# An antibody against the arginine-rich face of a Par3/HAL N-terminal domain

A surface that mixes arginines, aromatic side chains and an accessible strand backbone poses an awkward chemical problem. A binder has to cover the nonpolar parts while compensating each charged or polar group for the water it displaces. Here that surface belongs to a Par3/HAL N-terminal domain-containing protein from Protostomia, possibly a single domain of it, and the binder is an antibody Fv.

Target sequence: MKVSVRVRGEWLAVPCRDGRQTVRWLGEEALRRYMKLKPSSFLDGRTEKVYQVRKTRGGAIIDGDDIIRNVLDDNEFLSVGTCRAITEKQTRAPP

Starting heavy and light chains: VH: EVQLVESGGGLVKPGGSLRLSCAASGFTFSNFYMHWVRQTPEKRLEWVATIDEDGDETYFPDSVKGRFTISRDNAKNSLYLQMNSLRAEDTAVYYCARDQFAGFGDADGGMDVWGQGTTVTVSS VL: DIVMTQTPLSLSVTPGQPASISCKSSQRHLGDYMLLLVNWYLQKPGQSPQLLIYYTSNRESGVPDRFSGSGSGTDFTLKISRVEAEDVGVYYCMQDRLHKLTFGGGTKVEIK

Backbone model:
Amino acid sequence: MKVSVRVRGEWLAVPCRDGRQTVRWLGEEALRRYMKLKPSSFLDGRTEKVYQVRKTRGGAIIDGDDIIRNVLDDNEFLSVGTCRAITEKQTRAPP
Amino acid sequence: EVQLVESGGGLVKPGGSLRLSCAASGFTFSNFYMHWVRQTPEKRLEWVATIDEDGDETYFPDSVKGRFTISRDNAKNSLYLQMNSLRAEDTAVYYCARDQFAGFGDADGGMDVWGQGTTVTVSS
Amino acid sequence: DIVMTQTPLSLSVTPGQPASISCKSSQRHLGDYMLLLVNWYLQKPGQSPQLLIYYTSNRESGVPDRFSGSGSGTDFTLKISRVEAEDVGVYYCMQDRLHKLTFGGGTKVEIK
């Protein structure tokens, strides 16, 4: 299965194999692919981490511990929120 | 009923300033990115500004950057566009639009709710 | 900046006949796994634009299934399988890469 993931203004195709990985893995895989394409975006001494994965339409938060095939369909559209520091400042969390 | 209503348009001389307002109702305004999009007399659609859900990030095309400011007041469910140093080419119908995605850090550009527009004319 | 080029500029269509609108991106090279996704809007006479298609091929709620979007890479198409009188207006494609939204120049659809 494959999904489309928005990371920092870019859409990425992310293969999920048989969907047995977690949603957290999916978010981290999307971020990894983004960084591979834009390596200079993280060289300023900050650590990028996934803090949230959402369905792009409607903004429903998806638990990182959920199994992809249990909560996502093939060709889903997702958004990945990242933070630049581990815990030094508030992350943007929707209410 | 999800609704956006623009106001504040009018006639202004080149070099002048104008402030547009957009009143939102029927949805949780603070969850959504908002945009301003204008339609020229030639019927072209041009994006003018984007603001994230809490006002921390704003985005502009080069044509208006430094002249236009976008802001929001989530307590009042209101979006604003401050336009300074207006030029003849800024003449347009200005729409506010909701991004269809309630999201963090990224607009997805699908604008599912549009206002009816307010007309700005920049003429000597 | 990415330019979205629409063709044709106008269509005159007999009711019940198909219509097809093309939208091409000036972005020539995408990285591996990178996508360009396109939204389509219709502006009916005297109305504000309305979303028809999001993420290239998904119909917005309430949009008839005679509308379909397709495309990949830099080439995108909106098709209307059977044009009806209510479909008249100007159609715009739009992309939003890197928080920079750009619209195509529009395609006017009329009934002849």

All structures and outcomes here are model predictions, untested by experiment. Numbering runs sequentially along each chain and follows no antibody scheme. Binder residues are labelled heavy or light, and each variant is compared with the working design, the best one so far.

## The light-chain loops and the strand around target Trp11

With heavy Ala107Asp + light Leu37Phe, the modelled interface deteriorates sharply. In the starting design, the backbone of heavy Ala107 hydrogen-bonds to target Arg6, and light Leu37 rests against target Trp11 and Phe77. The variant cannot be placed reliably on the target. A larger ring might crowd those aromatics, but the two substitutions cannot be judged separately, and both are dropped.

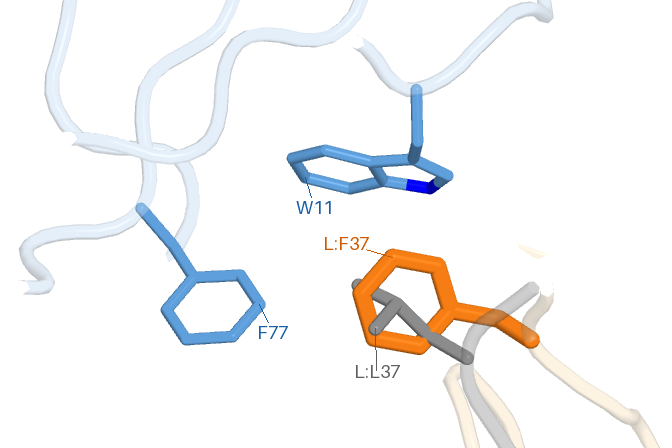
Light Leu37Phe beside target Trp11 and Phe77, with the old side chain in gray, the new one in orange and target residues in blue. Here and below, any dashes link polar atoms that lie close in one sampled model; the text counts only contacts that most of the models share.

Light Leu35Ile, in CDR-L1, improves the modelled interface and enters the working design. Leucine touches target Ser4, Trp11, Leu12 and Ala13, whereas isoleucine confines itself to Trp11 and Leu12. Both make a backbone-to-backbone hydrogen bond with target Trp11. Beta-branched residues favor extended conformations, so isoleucine may steady this strand-like pairing. Elsewhere, light Tyr54 gains a hydrogen bond to target Arg57.

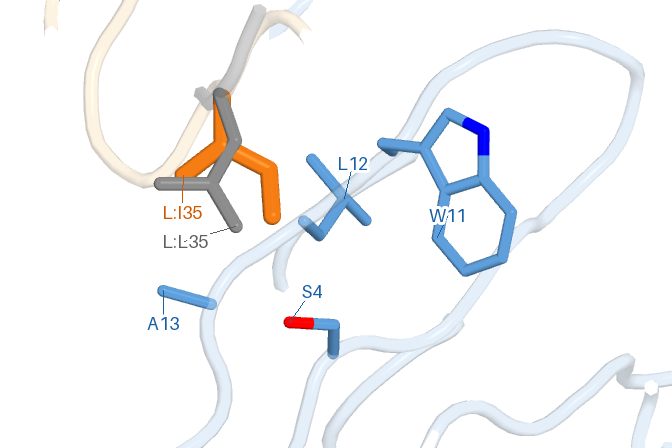
Light Leu35Ile with target Ser4, Trp11, Leu12 and Ala13.

Next door, light Met34Ile makes the modelled interface deteriorate. Either side chain lies against Leu37 of the target helix, and polar contacts elsewhere are both gained and lost. The contacts offer no clear explanation, and methionine stays.

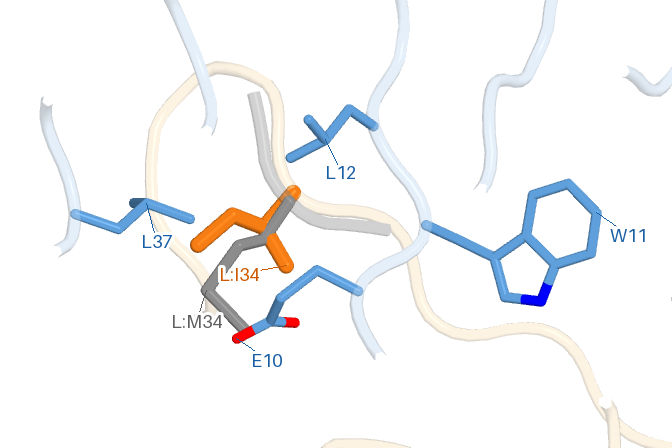
Light Met34Ile with target Glu10, Trp11, Leu12 and Leu37.

Light Asp96Arg reverses a charge in CDR-L3, and the modelled interface improves. The aspartate's salt bridge to target Arg6 disappears, while the arginine leans on target Gly9 and hydrogen-bonds to its backbone. Target Arg6 now forms a salt bridge with heavy Asp106 and a hydrogen bond with the backbone of heavy Phe101. Removing the light-chain acid may free it to engage CDR-H3. The substitution is carried forward.

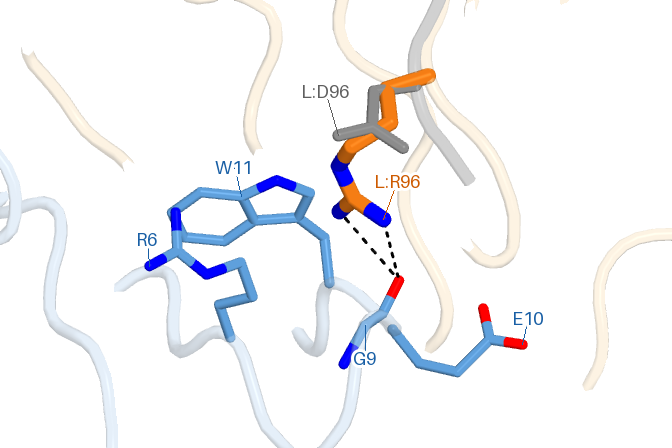
Light Asp96Arg with target Arg6, Gly9, Glu10 and Trp11.

## CDR-H3 and the CDR-L2 region, from target Gln52 to Arg57

The framework substitution light Tyr54His causes a large deterioration of the modelled interface and is discarded. Tyrosine only grazes target Arg57 at this stage, while histidine presses against it and forms a hydrogen bond. However, heavy Phe101 loses its contacts with target Arg6 and Arg57, and heavy Asp106 its bond to the backbone of target Arg8. The rearrangement of CDR-H3 may cost more than the new contacts return.

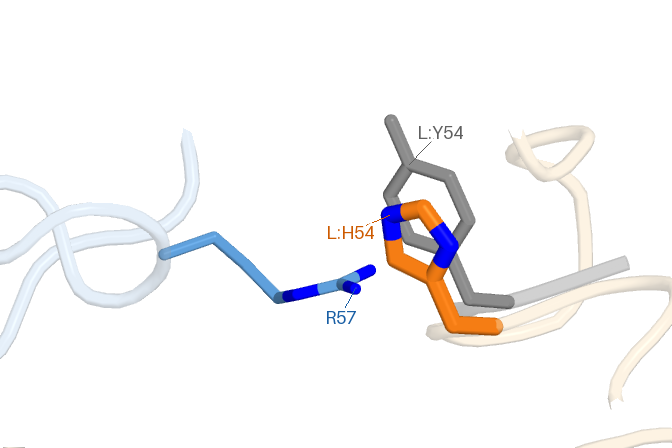
Light Tyr54His next to target Arg57.

The modelled interface deteriorates with heavy Gly103Glu, in CDR-H3. Glycine brushes target Arg6, and glutamate finds no lasting partner despite the basic surface. The loop may depend on the small size or backbone freedom of glycine, which is retained.

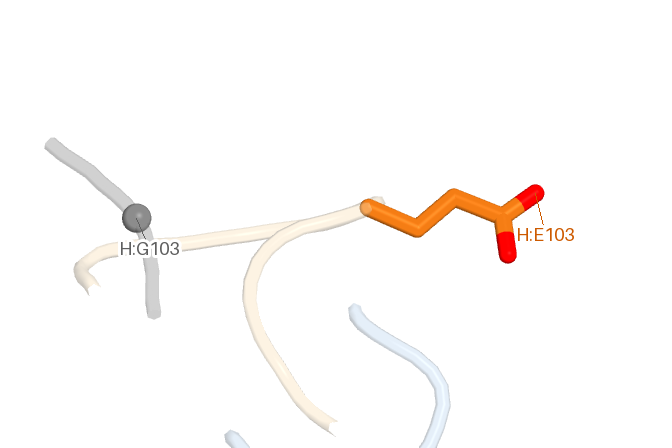
Heavy Gly103Glu, with the old binder laid onto the new pose and no target residue near enough to draw.

Heavy Phe104Tyr + light Asn58Gln leaves the modelled interface essentially unchanged. Heavy Phe104 covers target Tyr51, Gln52, Arg54 and Ser79 through Gly81. Tyrosine covers only target Gln52 and Arg54 but hydrogen-bonds to the former. Light Gln58 makes fuller contact with target Phe77 than asparagine does and bonds to target Arg57. New polar contacts may offset lost packing, and neither substitution is adopted.

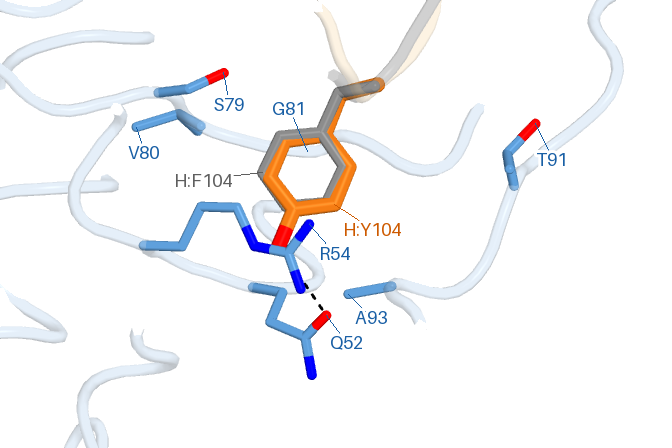
Heavy Phe104Tyr with target residues including Gln52, Arg54, Ser79, Val80 and Gly81.

On introducing heavy Phe101Val, the modelled interface deteriorates. Phenylalanine lies against target Thr56 and Arg57 while its backbone bonds to target Arg6. Valine keeps only the Thr56 contact, and heavy Asp106 also lets go of target Arg8. The ring, which stays, plausibly helps seat the whole loop.

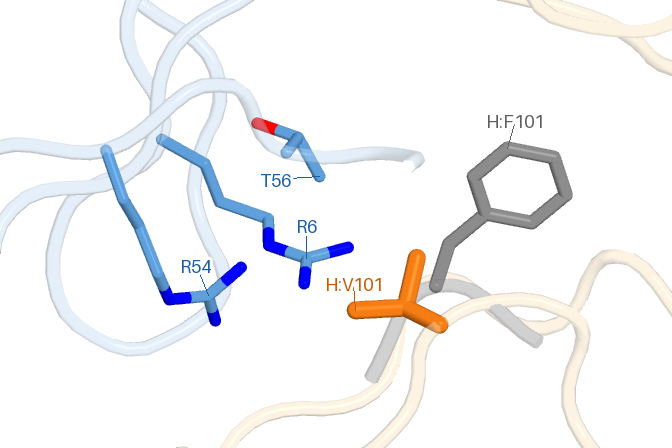
Heavy Phe101Val with target Arg6, Arg54 and Thr56, the old binder laid onto the new pose.

Light Tyr55Thr, in CDR-L2, makes the modelled interface deteriorate severely. Tyrosine spans target Trp11, Thr56 and Phe77 and hydrogen-bonds to Thr56. Threonine is probably too short to fill this space, although the variant yields no dependable binding geometry to inspect. The working design keeps tyrosine.

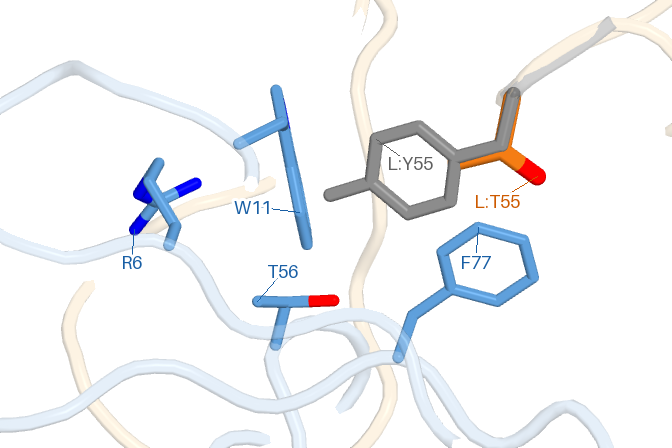
Light Tyr55Thr laid onto the earlier design's pose, with target Arg6, Trp11, Thr56 and Phe77.

## Around target Arg6, Arg33 and Arg57

Heavy Gln100Glu + heavy Asp106Glu improves the modelled interface, and both substitutions are kept. Heavy Gln100 only skims target Thr56 and Arg57, whereas glutamate settles against Arg57 in a salt bridge. At heavy position 106, the longer acid stays on target Arg8 and Gly9 but, in this model, gives up the Arg6 salt bridge and the Arg8 backbone bond. The new charge pair is a plausible source of the gain, though this variant does not isolate it.

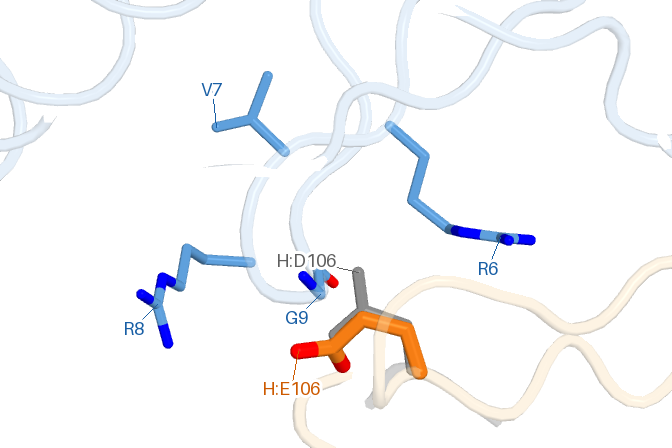
Heavy Asp106Glu with target Arg6, Val7, Arg8 and Gly9.

With light Tyr33Phe, the modelled interface holds about steady. Both rings sit against target Arg33, and both backbones pair with that of target Ala13. The hydroxyl appears dispensable, but removing it brings no clear advantage, so tyrosine remains.

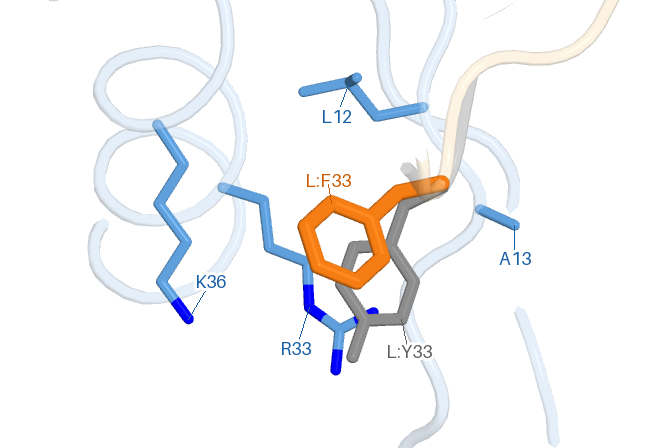
Light Tyr33Phe with target Leu12, Ala13, Arg33 and Lys36.

Heavy Asp108Gln brings a steep deterioration of the modelled interface. By now the aspartate forms a salt bridge with target Arg6. Glutamine still hydrogen-bonds to that arginine but cannot balance its charge, and heavy Phe101 shifts from target Arg6 and Arg57 toward target Gly58 and Gly59. The acid seems to anchor CDR-H3, and it is kept.

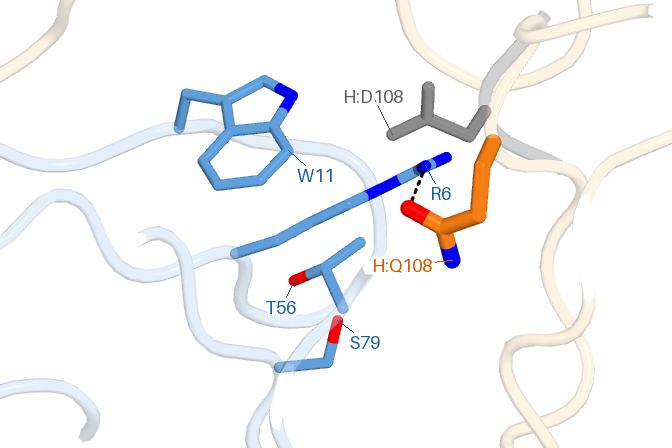
Heavy Asp108Gln with target Arg6, Trp11, Thr56 and Ser79.

Light Arg96Val improves the modelled interface and joins the working design. The arginine bonds to target Gly9 but also holds a positive charge near target Arg6. Valine makes only glancing contact with target Trp11. Meanwhile, heavy Asp108 gains a hydrogen bond to target Trp11 and heavy Glu100 a backbone pairing with target Gly58, although light Arg97 loses its salt bridge to target Glu10. One reading fits all three residues tried here: aspartate competes with CDR-H3 for target Arg6, arginine ends that competition but adds repulsion, and valine avoids both.

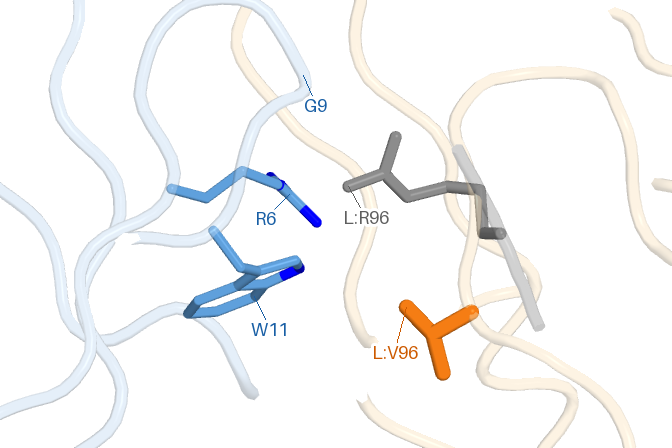
Light Arg96Val with target Arg6, Gly9 and Trp11.

Under heavy Phe101Gly + heavy Glu106Asp, the modelled interface deteriorates. Glycine loses the phenylalanine's contacts with target Arg6 and Arg57. In the working design, heavy Glu106 now has a salt bridge to target Arg6 and bonds to the backbones of target Arg8 and Gly9. Aspartate preserves the bridge and the Gly9 bond but releases Arg8. Heavy Asp108 also loses its salt bridge. The result echoes heavy Phe101Val, but either substitution could contribute, and both are set aside.

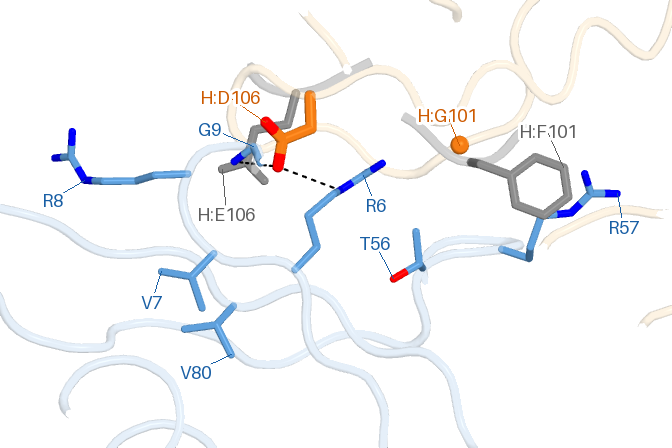
Heavy Phe101Gly + heavy Glu106Asp with target residues including Arg6, Arg8, Gly9, Thr56 and Arg57.

Heavy Glu100Ile makes the modelled interface deteriorate greatly, so glutamate stays. Isoleucine scarcely reaches target Arg57, and both the salt bridge and the backbone pairing with target Gly58 vanish. Heavy Phe101 also loses its bond to target Arg6. This suggests that a branched hydrocarbon cannot stand in for the charge and reach of glutamate.

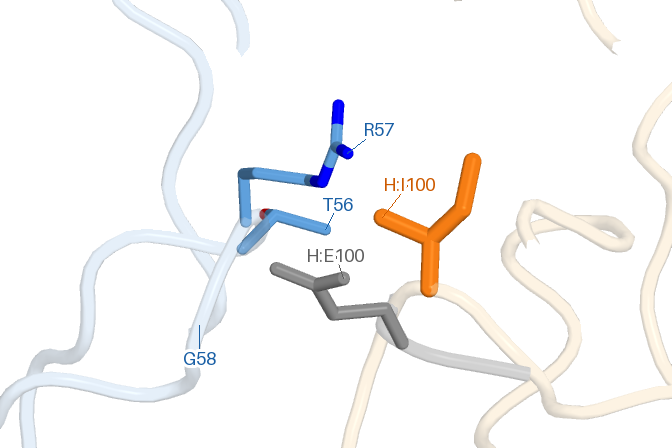
Heavy Glu100Ile with target Thr56, Arg57 and Gly58.

## The interface as a whole

The best design carries heavy Gln100Glu + heavy Asp106Glu + light Leu35Ile + light Asp96Val. Its modelled interface is greatly improved over the start and is predicted with confidence.

Final heavy and light chains: VH: EVQLVESGGGLVKPGGSLRLSCAASGFTFSNFYMHWVRQTPEKRLEWVATIDEDGDETYFPDSVKGRFTISRDNAKNSLYLQMNSLRAEDTAVYYCARDEFAGFGEADGGMDVWGQGTTVTVSS VL: DIVMTQTPLSLSVTPGQPASISCKSSQRHLGDYMILLVNWYLQKPGQSPQLLIYYTSNRESGVPDRFSGSGSGTDFTLKISRVEAEDVGVYYCMQVRLHKLTFGGGTKVEIK

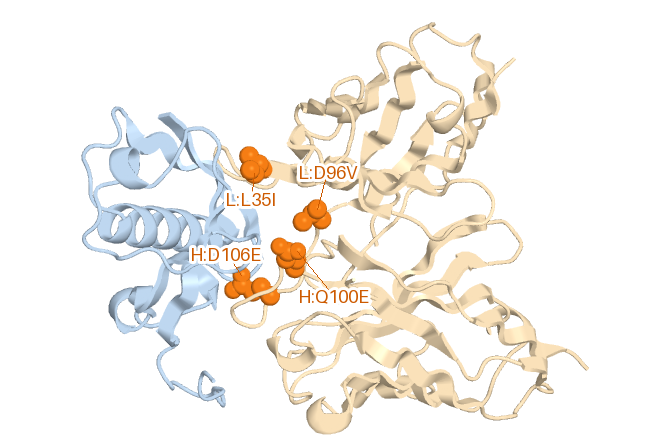
The whole final complex, with the target in pale blue, the binder in pale orange and side chains that differ from the start as orange spheres.

The predictions favor an acidic CDR-H3 whose charges have specific partners. Heavy Glu100 pairs with target Arg57, as does light Glu60, while heavy Asp108 and Glu106 engage target Arg6. At nearby light position 96, neutral valine fares better than either charged residue tried.

They also favor aromatic rings at heavy Phe101, against target Arg57, and at light Tyr55, across target Trp11, Thr56 and Phe77. Heavy Phe104 covers the patch around target Gln52 and Arg54, where tyrosine appears tolerable. In CDR-L1, light Ile35 and an aromatic at light position 33 pair their backbones with the target strand, while light Leu37 adds nonpolar contact with target Trp11 and Phe77.

The models disfavor removing the acids at heavy positions 100 and 108, shrinking heavy Phe101 or light Tyr55, and placing glutamate at heavy 103, histidine at light 54 or isoleucine at light 34. A new local contact appears to be a poor trade when it unsettles the hold of CDR-H3 on target Arg6 and Arg57.